The target was a bacterial DUF1653 domain-containing protein. Its site lay mainly near the end of the sequence shown, where a short helix and the following loop offered hydrophobic side chains and exposed backbone.

Target sequence: MQLGIYRHYKGREYLVIGIAKYEENLEDMVIYQALYDDYTLWARKREVFEEQVDIPEAGYSGPRFQFVRPFTPEDLVAHPQALWTAR

The starting design, a 90-residue helical minibinder: GNEELKEEIIKQALEFVKYNIELLEEALKIAKKRNNTEAFKRLKERLEFWEILYAILKAMRGGEEYSEEFADSGFYDEFEPFFIFMMLLQ

The predicted pose of the binder on its target:
């Protein structure tokens, strides 16, 4: 999984910072941060994060989260509250 | 052994911290050029924290694993959870 900026199908952007194991069942959890409002940290099962969706009311069919680009210094200027990134 | 694993974890943590320092330094140049004083201030504080962390990690790796004062300070124990956390997020 590439780390960096992803776009949710509703248009908002998130910074994926890593993958962690959920200790009870060893599932991969994607850890990602909203790049808007309170910059909330989220966790979601990897398989759900990476799934294809069909959202007729939005006229959208494709990935739930689409990779946009690696996180850049420009993104840090725009989002100083972003926690970190890795290659 | 155990010592080799510890050295590899510290090395990976150094690479992670160095990468984020480089991003912060470049972002500070951009913020300064654009007169974005709010971003500059926040990013500068972040960079100072990361630079301290880099110095700590370098000391842990620097071939003097046990300065008596360093070992007695409990420094490795206090920061060990942080290092594990950093490794899990890579």
């Amino acid at each position: 999984m590439q780390l960096g900026i992803y776009r949710h199908y509703k248009g908002r952007e998130y910074l994926v910072i890593g993958i962690a194991k959920y200790e009870e069942n060893l599932e991969d959890m994607v850890i990602y941060q909203a790049l808007y409002d309170d910059y909330t940290l989220w966790a979601r099962k990897r398989e759900v994060f990476e799934e294809q969706v069909d959202i007729p009311e939005a006229g959208y069919s494709g990935p739930r989260f689409q990779f946009v680009r690696p996180f850049t210094p420009e993104d840090l200027v725009a989002h100083p509250q972003a926690l970190w990134t890795a290659r | 052994g155990n010592e080799e694993l510890k050295e590899e974890i510290i090395k990976q943590a150094l690479e992670f911290v160095k990468y984020n320092i480089e991003l912060l330094e470049e972002a500070l140049k951009i913020a300064k050029k654009r007169n974005n004083t709010e971003a500059f201030k926040r990013l500068k504080e972040r960079l100072e924290f990361w630079e301290i962390l880099y110095a700590i990690l370098k000391a842990m790796r620097g071939g003097e694993e046990y300065s008596e004062e360093f070992a007695d300070s409990g420094f490795y124990d206090e920061f060990e959870p942080f290092f594990i956390f950093m490794m899990l997020l890579q």

All structures and effects here were computed, and none was measured by experiment.

Initially, the binder's first helix ran from the target's W84–R87 stretch to its P73–V77 helix. The second binder helix met target L76, V77 and the P80–W84 loop, and the third reached target W84. Each step made swaps in the incumbent, the best design so far.

## Step 1

Compared with the starting design, the binder carrying F16Y+R42Q showed a predicted loss of affinity. Binder F16 had rested against target W84 and A86. Tyrosine instead hydrogen-bonded to target T85, whose backbone lost its bond with binder N20. Since binder Q42 still met target P80, the tyrosine seemed the likelier cause.

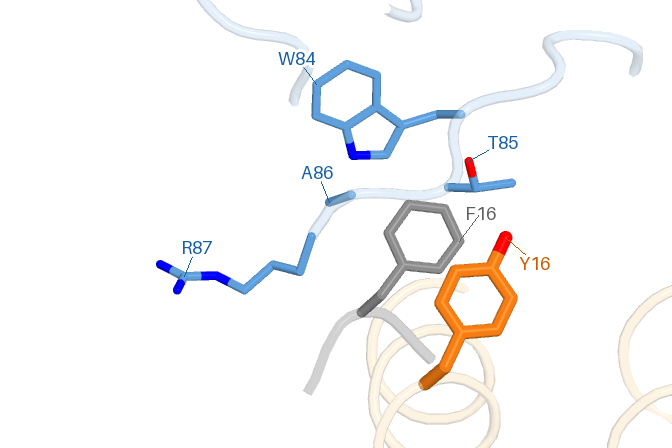
F16Y beside target W84, T85, A86 and R87, with the old side chain gray, the new one orange and target residues blue. Only one of the repeated predictions is pictured each time, with dashes for its possible hydrogen bonds; the description keeps to bonds found in a majority of the models.

## Step 2

With L24I+L89N, predicted binding came out far weaker than for the incumbent. Binder L24 had leaned on target L76, while binder L89 grazed target I17, G18 and W84. Asparagine may suit that greasy patch poorly, but the variant could not be placed reliably, leaving the cause open.

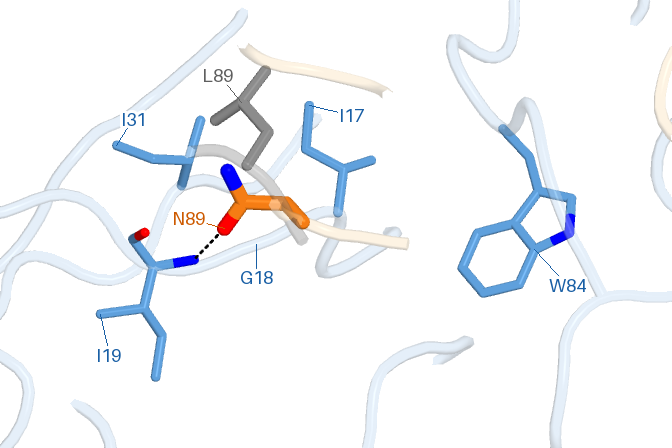
L89N near target I17, G18, I19, I31 and W84.

## Step 3

For L24Q+A27P+A39M+L43V, the prediction was a large loss of affinity. Binder L24, A27 and L43 had together covered target P73, L76, V77 and P80, with binder A39 at the margin. No dependable complex emerged. Proline could have disrupted the first helix, although it was not tested alone.

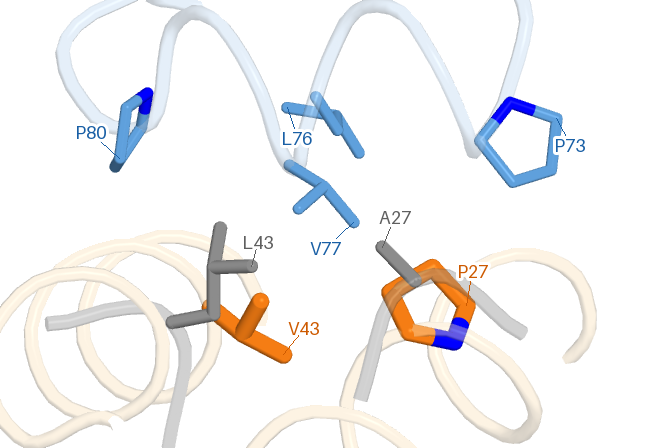
A27P+L43V laid onto the incumbent's pose, with target P73, L76, V77 and P80.

## Step 4

Once L23I+L89F was introduced, the binder was predicted to hold the target more loosely. Binder F89 settled against target I17 and G18, but binder position 23 lost target T72 and kept only P73. Binder Y19 also left target T85. The added aromatic contact apparently did not compensate.

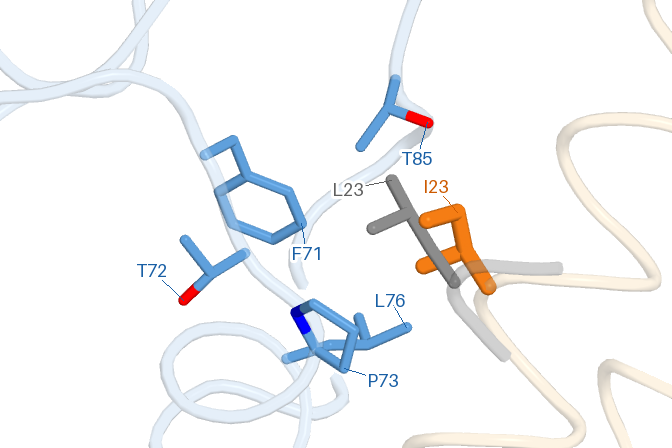
L23I with target F71, T72, P73, L76 and T85.

## Step 5

N20D+L23R+R46H was flagged computationally as probably far looser than the incumbent. Binder N20 had hydrogen-bonded to the backbone of target T85, and binder R46 to that of target P80, A82 and L83. The new placement was uncertain, but disturbing those bonds while putting a charge beside target P73 was plausibly costly.

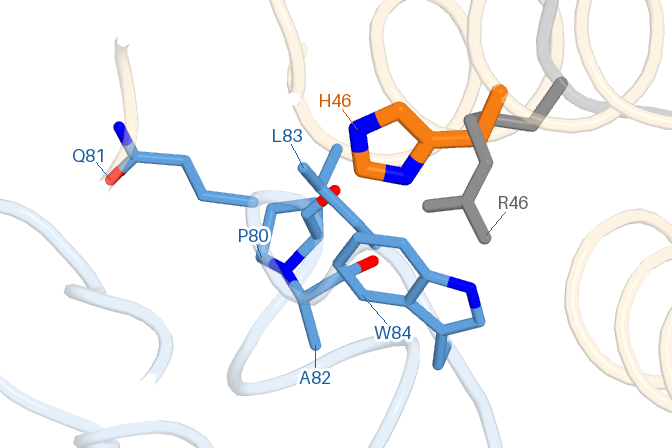
R46H beside the target's P80–W84 loop.

## Step 6

Relative to the incumbent, the L24D+F85Y+L89T binder lost predicted affinity. Aspartate only brushed target L76, binder position 85 let go of target W84, and binder T89 made no lasting contact. The binder moved, bringing its R46 and F49 against target W84 as its F16 withdrew. Every swap added polarity, probably a poor match for these hydrophobic partners.

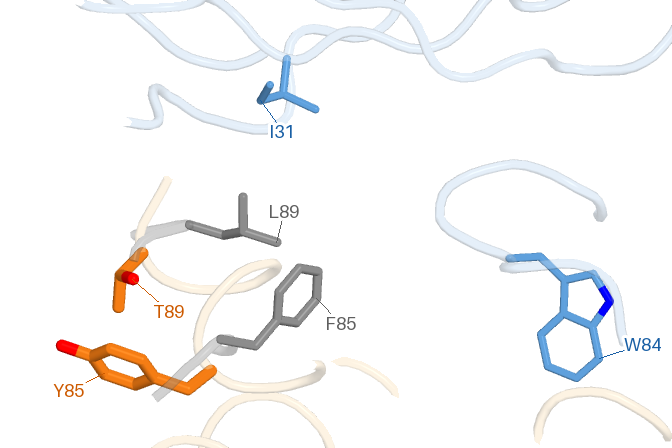
F85Y+L89T with target I31 and W84.

## Step 7

With F16N+N20R+L23V+L89T, modelled binding was weaker than the incumbent's. Binder R20 bonded to the backbone of target W84, and binder V23 lay against that residue. However, these positions gave up their holds on target T85, T72 and P73, while binder N16 scarcely reached target A86 and binder T89 stood clear. No single swap could be blamed.

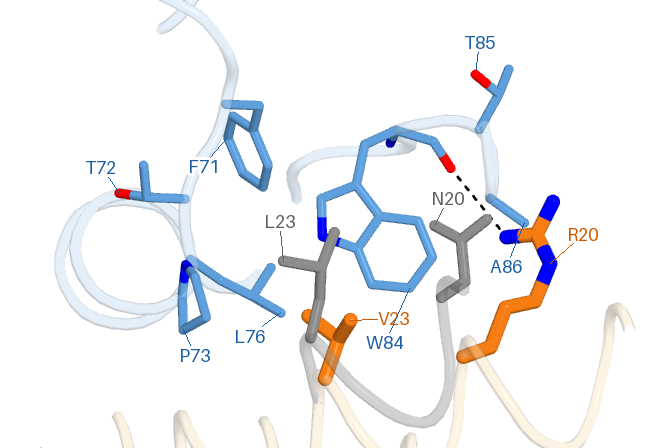
L23V+N20R with target F71–P73, L76 and W84–A86.

## Step 8

The predicted outcome for F16A+L43S was a large drop in affinity. Binder F16 had covered target W84 and A86, and binder L43 had covered target L76, V77 and P80. Shrinking both removed hydrophobic bulk from separate parts of the interface, which may explain why no convincing arrangement was found.

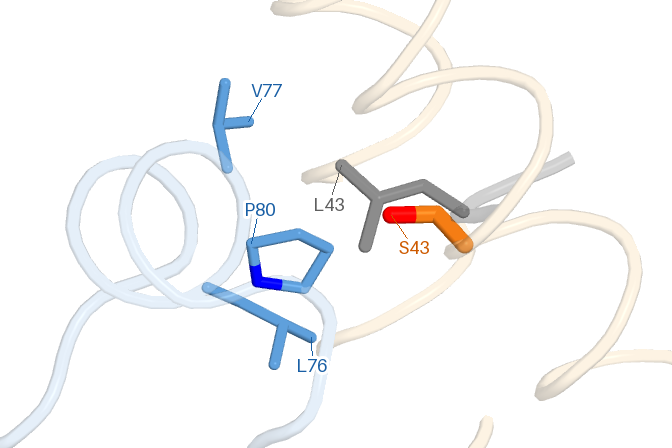
L43S facing target L76, V77 and P80.

## Step 9

Once R42Q+E45R+M86V was in place, the binder was expected to bind more tightly, and it became the incumbent. Binder Q42 lay against target P80 as arginine had, suggesting that this contact needed no charge. Binder positions 45 and 86 had no stable target partner before or after, so the contacts did not explain the gain.

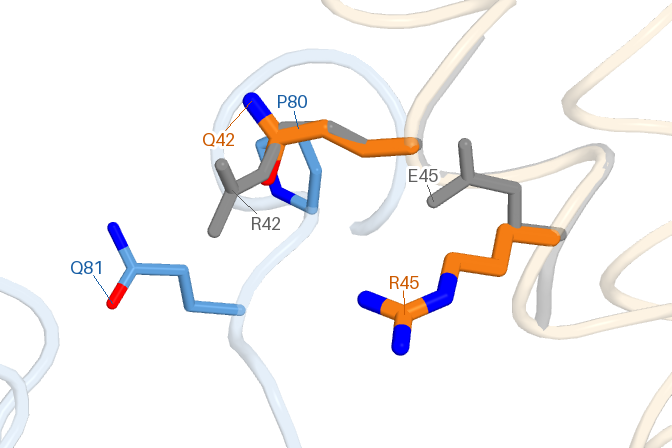
R42Q+E45R near target P80 and Q81.

## Step 10

The computation marked F16A+L24V+A27M as probably looser than the new incumbent. Binder M27 reached target P73, E74 and V77 but left L76, and the smaller binder residues A16 and V24 disengaged. As the binder repositioned, its N20 traded the backbone of target T85 for that of A86. Methionine's reach seemingly could not replace the lost packing.

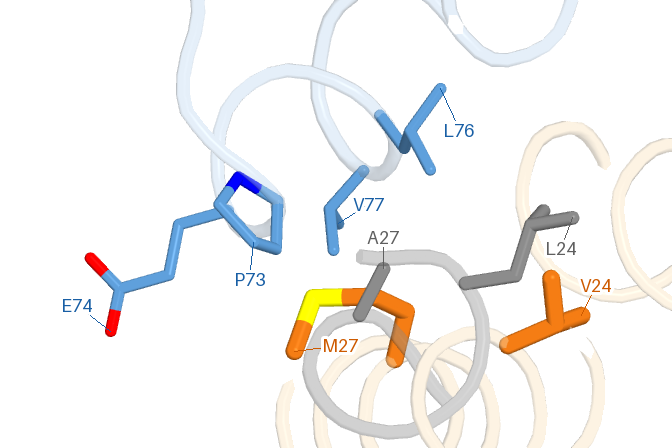
A27M+L24V with target P73, E74, L76 and V77.

## Step 11

Against the incumbent, the binder carrying N36S+F83A+M87H showed lower computed affinity. Binder loop position 36 still skimmed target V77, and binder positions 83 and 87 stayed off the interface. Binder N20 lost its packing against target W84, perhaps an indirect effect of altering the third helix.

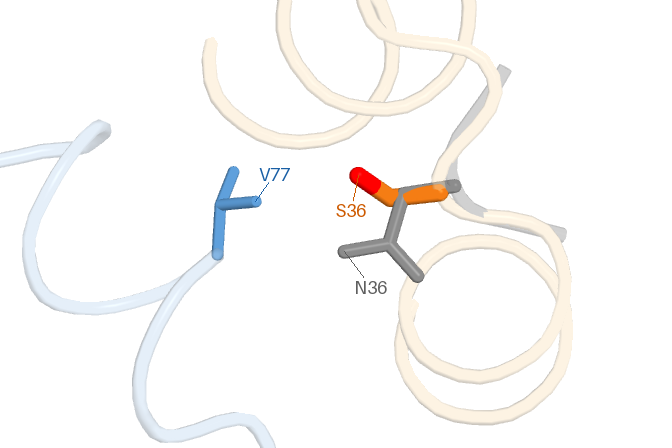
N36S near target V77.

## Step 12

With N20G+L23I+L24F, binding came out weaker in the prediction. Binder I23 spread across target F71, P73 and L76, and binder F24 added target L83. Glycine, however, could not supply asparagine's side-chain bond to target T85, and the reoriented binder moved its F16 from target W84 and A86 to I17. Extra hydrophobic contact apparently did not offset these losses.

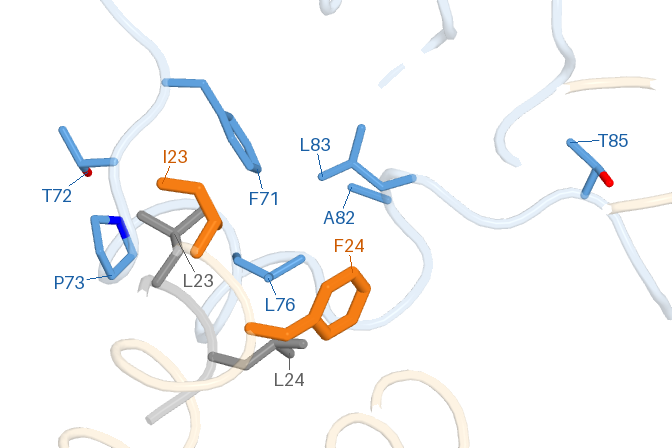
L23I+L24F with target F71–P73, L76, A82, L83 and T85.

## Step 13

For F16M+L24P+A27T, the computed result was a steep loss of affinity. The replaced residues had touched target W84, A86, L76 and P73, and the variant gave no trustworthy pose. Proline within the first helix was a natural suspect, since it lacks the backbone NH that helical hydrogen bonding requires.

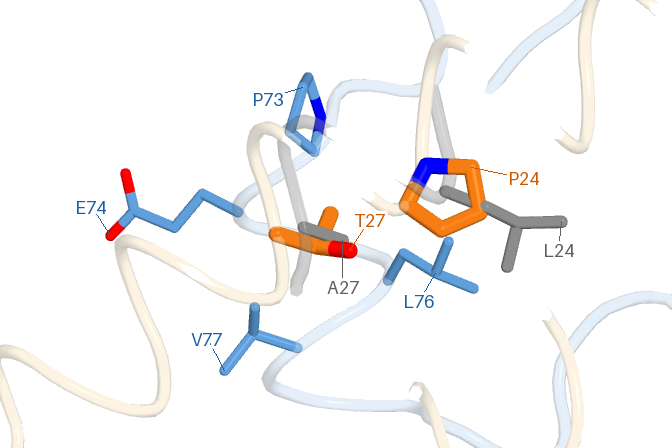
A27T+L24P facing target P73, E74, L76 and V77.

## Step 14

Once L24I+R46K+R61A+I84A was introduced, the modelled binder held the target more tightly, and all four swaps were carried forward. Binder I24 retained target L76. Binder K46 still bonded to the backbone of target P80 and A82, as suits a charged donor, though it lost target L83. Binder positions 61 and 84 remained outside the interface, and nothing in the contacts accounted for the gain.

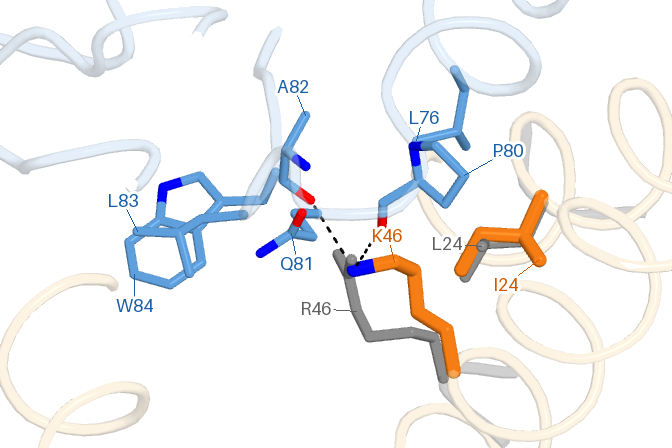
R46K+L24I with target L76 and P80–W84.

## Step 15

L23Q+K46R was flagged by the prediction as probably much looser than the incumbent. Binder L23 had by now nestled among target F71, T72, P73 and L76, of which glutamine kept only P73. Binder I24 also lost target L76. The restored arginine bonded to the backbone of target A82 and L83 and had served earlier incumbents, so losing leucine seemed the larger problem.

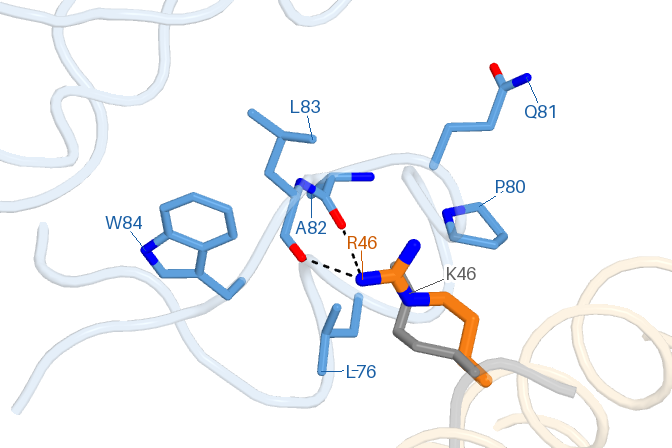
K46R with target L76 and P80–W84.

## Step 16

Compared with the incumbent, the F16L+E26A+L43F binder showed a large predicted loss of affinity. Binder A26 and F43 kept their predecessors' partners, but binder L16 left target W84 and A86 and merely grazed L3, I17 and G18. In the altered pose, binder W50 gained target L83 while binder L23 lost target F71 and L76. Either the missing ring at binder position 16 or the bulk at 43 could have been responsible.

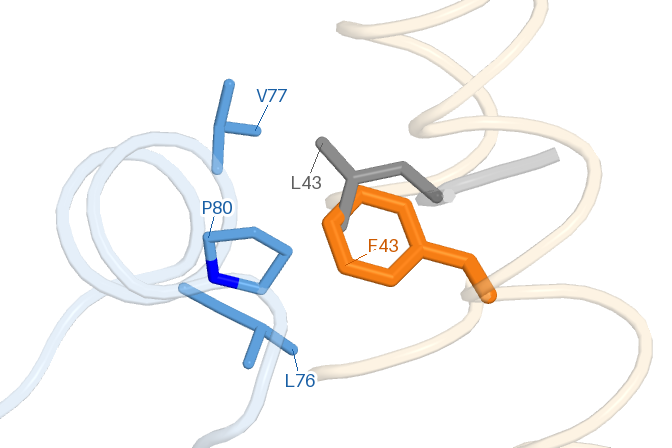
L43F facing target L76, V77 and P80.

## Step 17

With G1S+F75T, predicted binding came out stronger, making this the incumbent. Neither position, at the binder's N-terminus and in its third helix, engaged the target before or after. Binder F85 picked up target G18, possibly through a small adjustment of that helix, so any benefit appeared indirect.

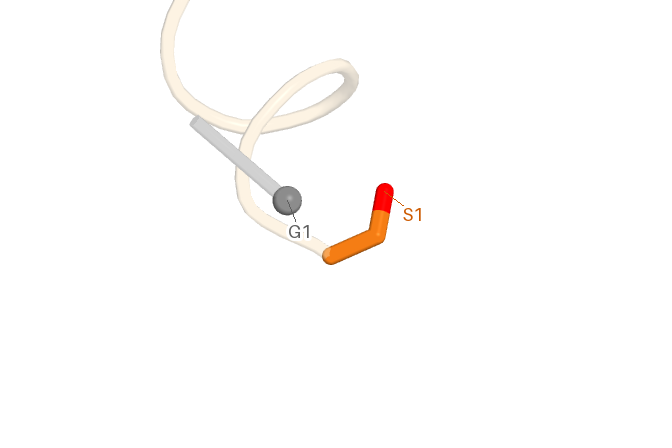
G1S, with no target residue near enough to draw.

## Step 18

For K11R+F49I, the prediction was essentially no change in affinity, and the incumbent stayed. These positions, in the binder's first and second helices, had no persistent target contact in either form. Binder F85 lost target G18, suggesting that this contact alone was not decisive.

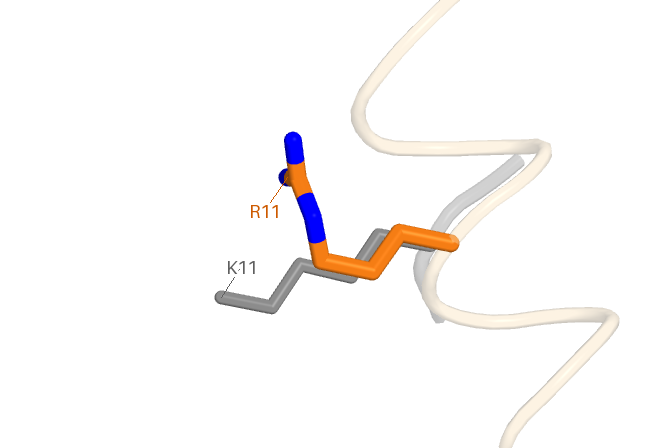
K11R, with no target residue within drawing range.

## Step 19

Once W50Y+F70E was made, the binder was expected to bind more loosely. Binder W50 had lain against target W84, whereas tyrosine bonded to the backbone of target L83. Binder loop position 70 remained out of contact, and binder F85 lost target G18. The broader tryptophan ring may have mattered, though the swaps were not separated.

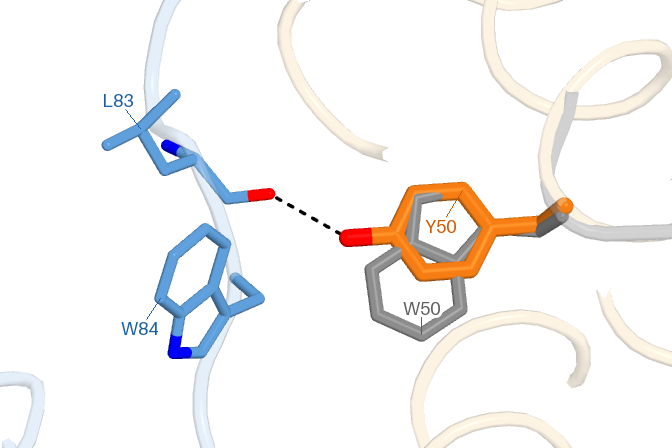
W50Y beside target L83 and W84.

## The resulting design

The best design came from step 17 and was predicted to bind far better than the start. It combined R42Q+E45R+M86V, L24I+R46K+R61A+I84A and G1S+F75T.

Final sequence: SNEELKEEIIKQALEFVKYNIELIEEALKIAKKRNNTEAFKQLKRKLEFWEILYAILKAMAGGEEYSEEFADSGTYDEFEPFFAFVMLLQ

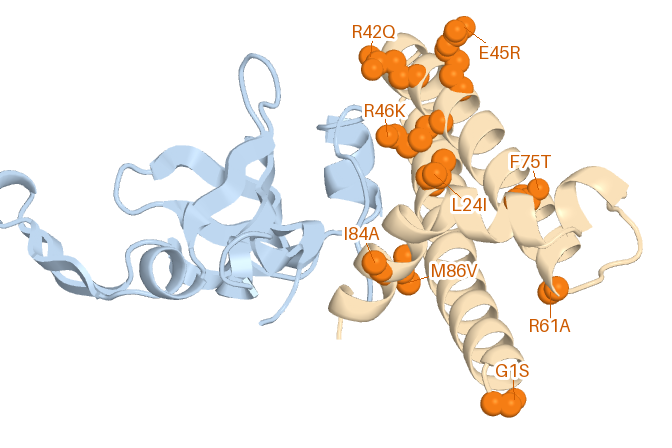
The whole final complex, with the target pale blue, the binder pale orange and side chains that differ from the start as orange spheres.

The predictions favored hydrophobic cover over two patches. Around target W84, that meant aromatic binder residues F16, W50 and F85, with binder Y19 along target T85–R87. Across target F71–P80, it meant leucine at binder positions 23 and 43, leucine or isoleucine at 24, and a small alanine at 27. Binder I30, A31 and R34, the last salt-bridged to target E74, also lined this patch but were never varied.

They also favored hydrogen-bonding side chains for the target's exposed loop backbone: asparagine at binder position 20 for target T85, and lysine or arginine at binder position 46 for target P80 and A82.

Because swaps always came in groups, individual preferences remained inferences. The patterns to avoid were proline in the first helix, replacement of binder F16 or N20, and polar side chains at binder positions 23, 24 or 43. Predicted gains came with conservative interface swaps and changes away from the target that left the hydrophobic cover intact.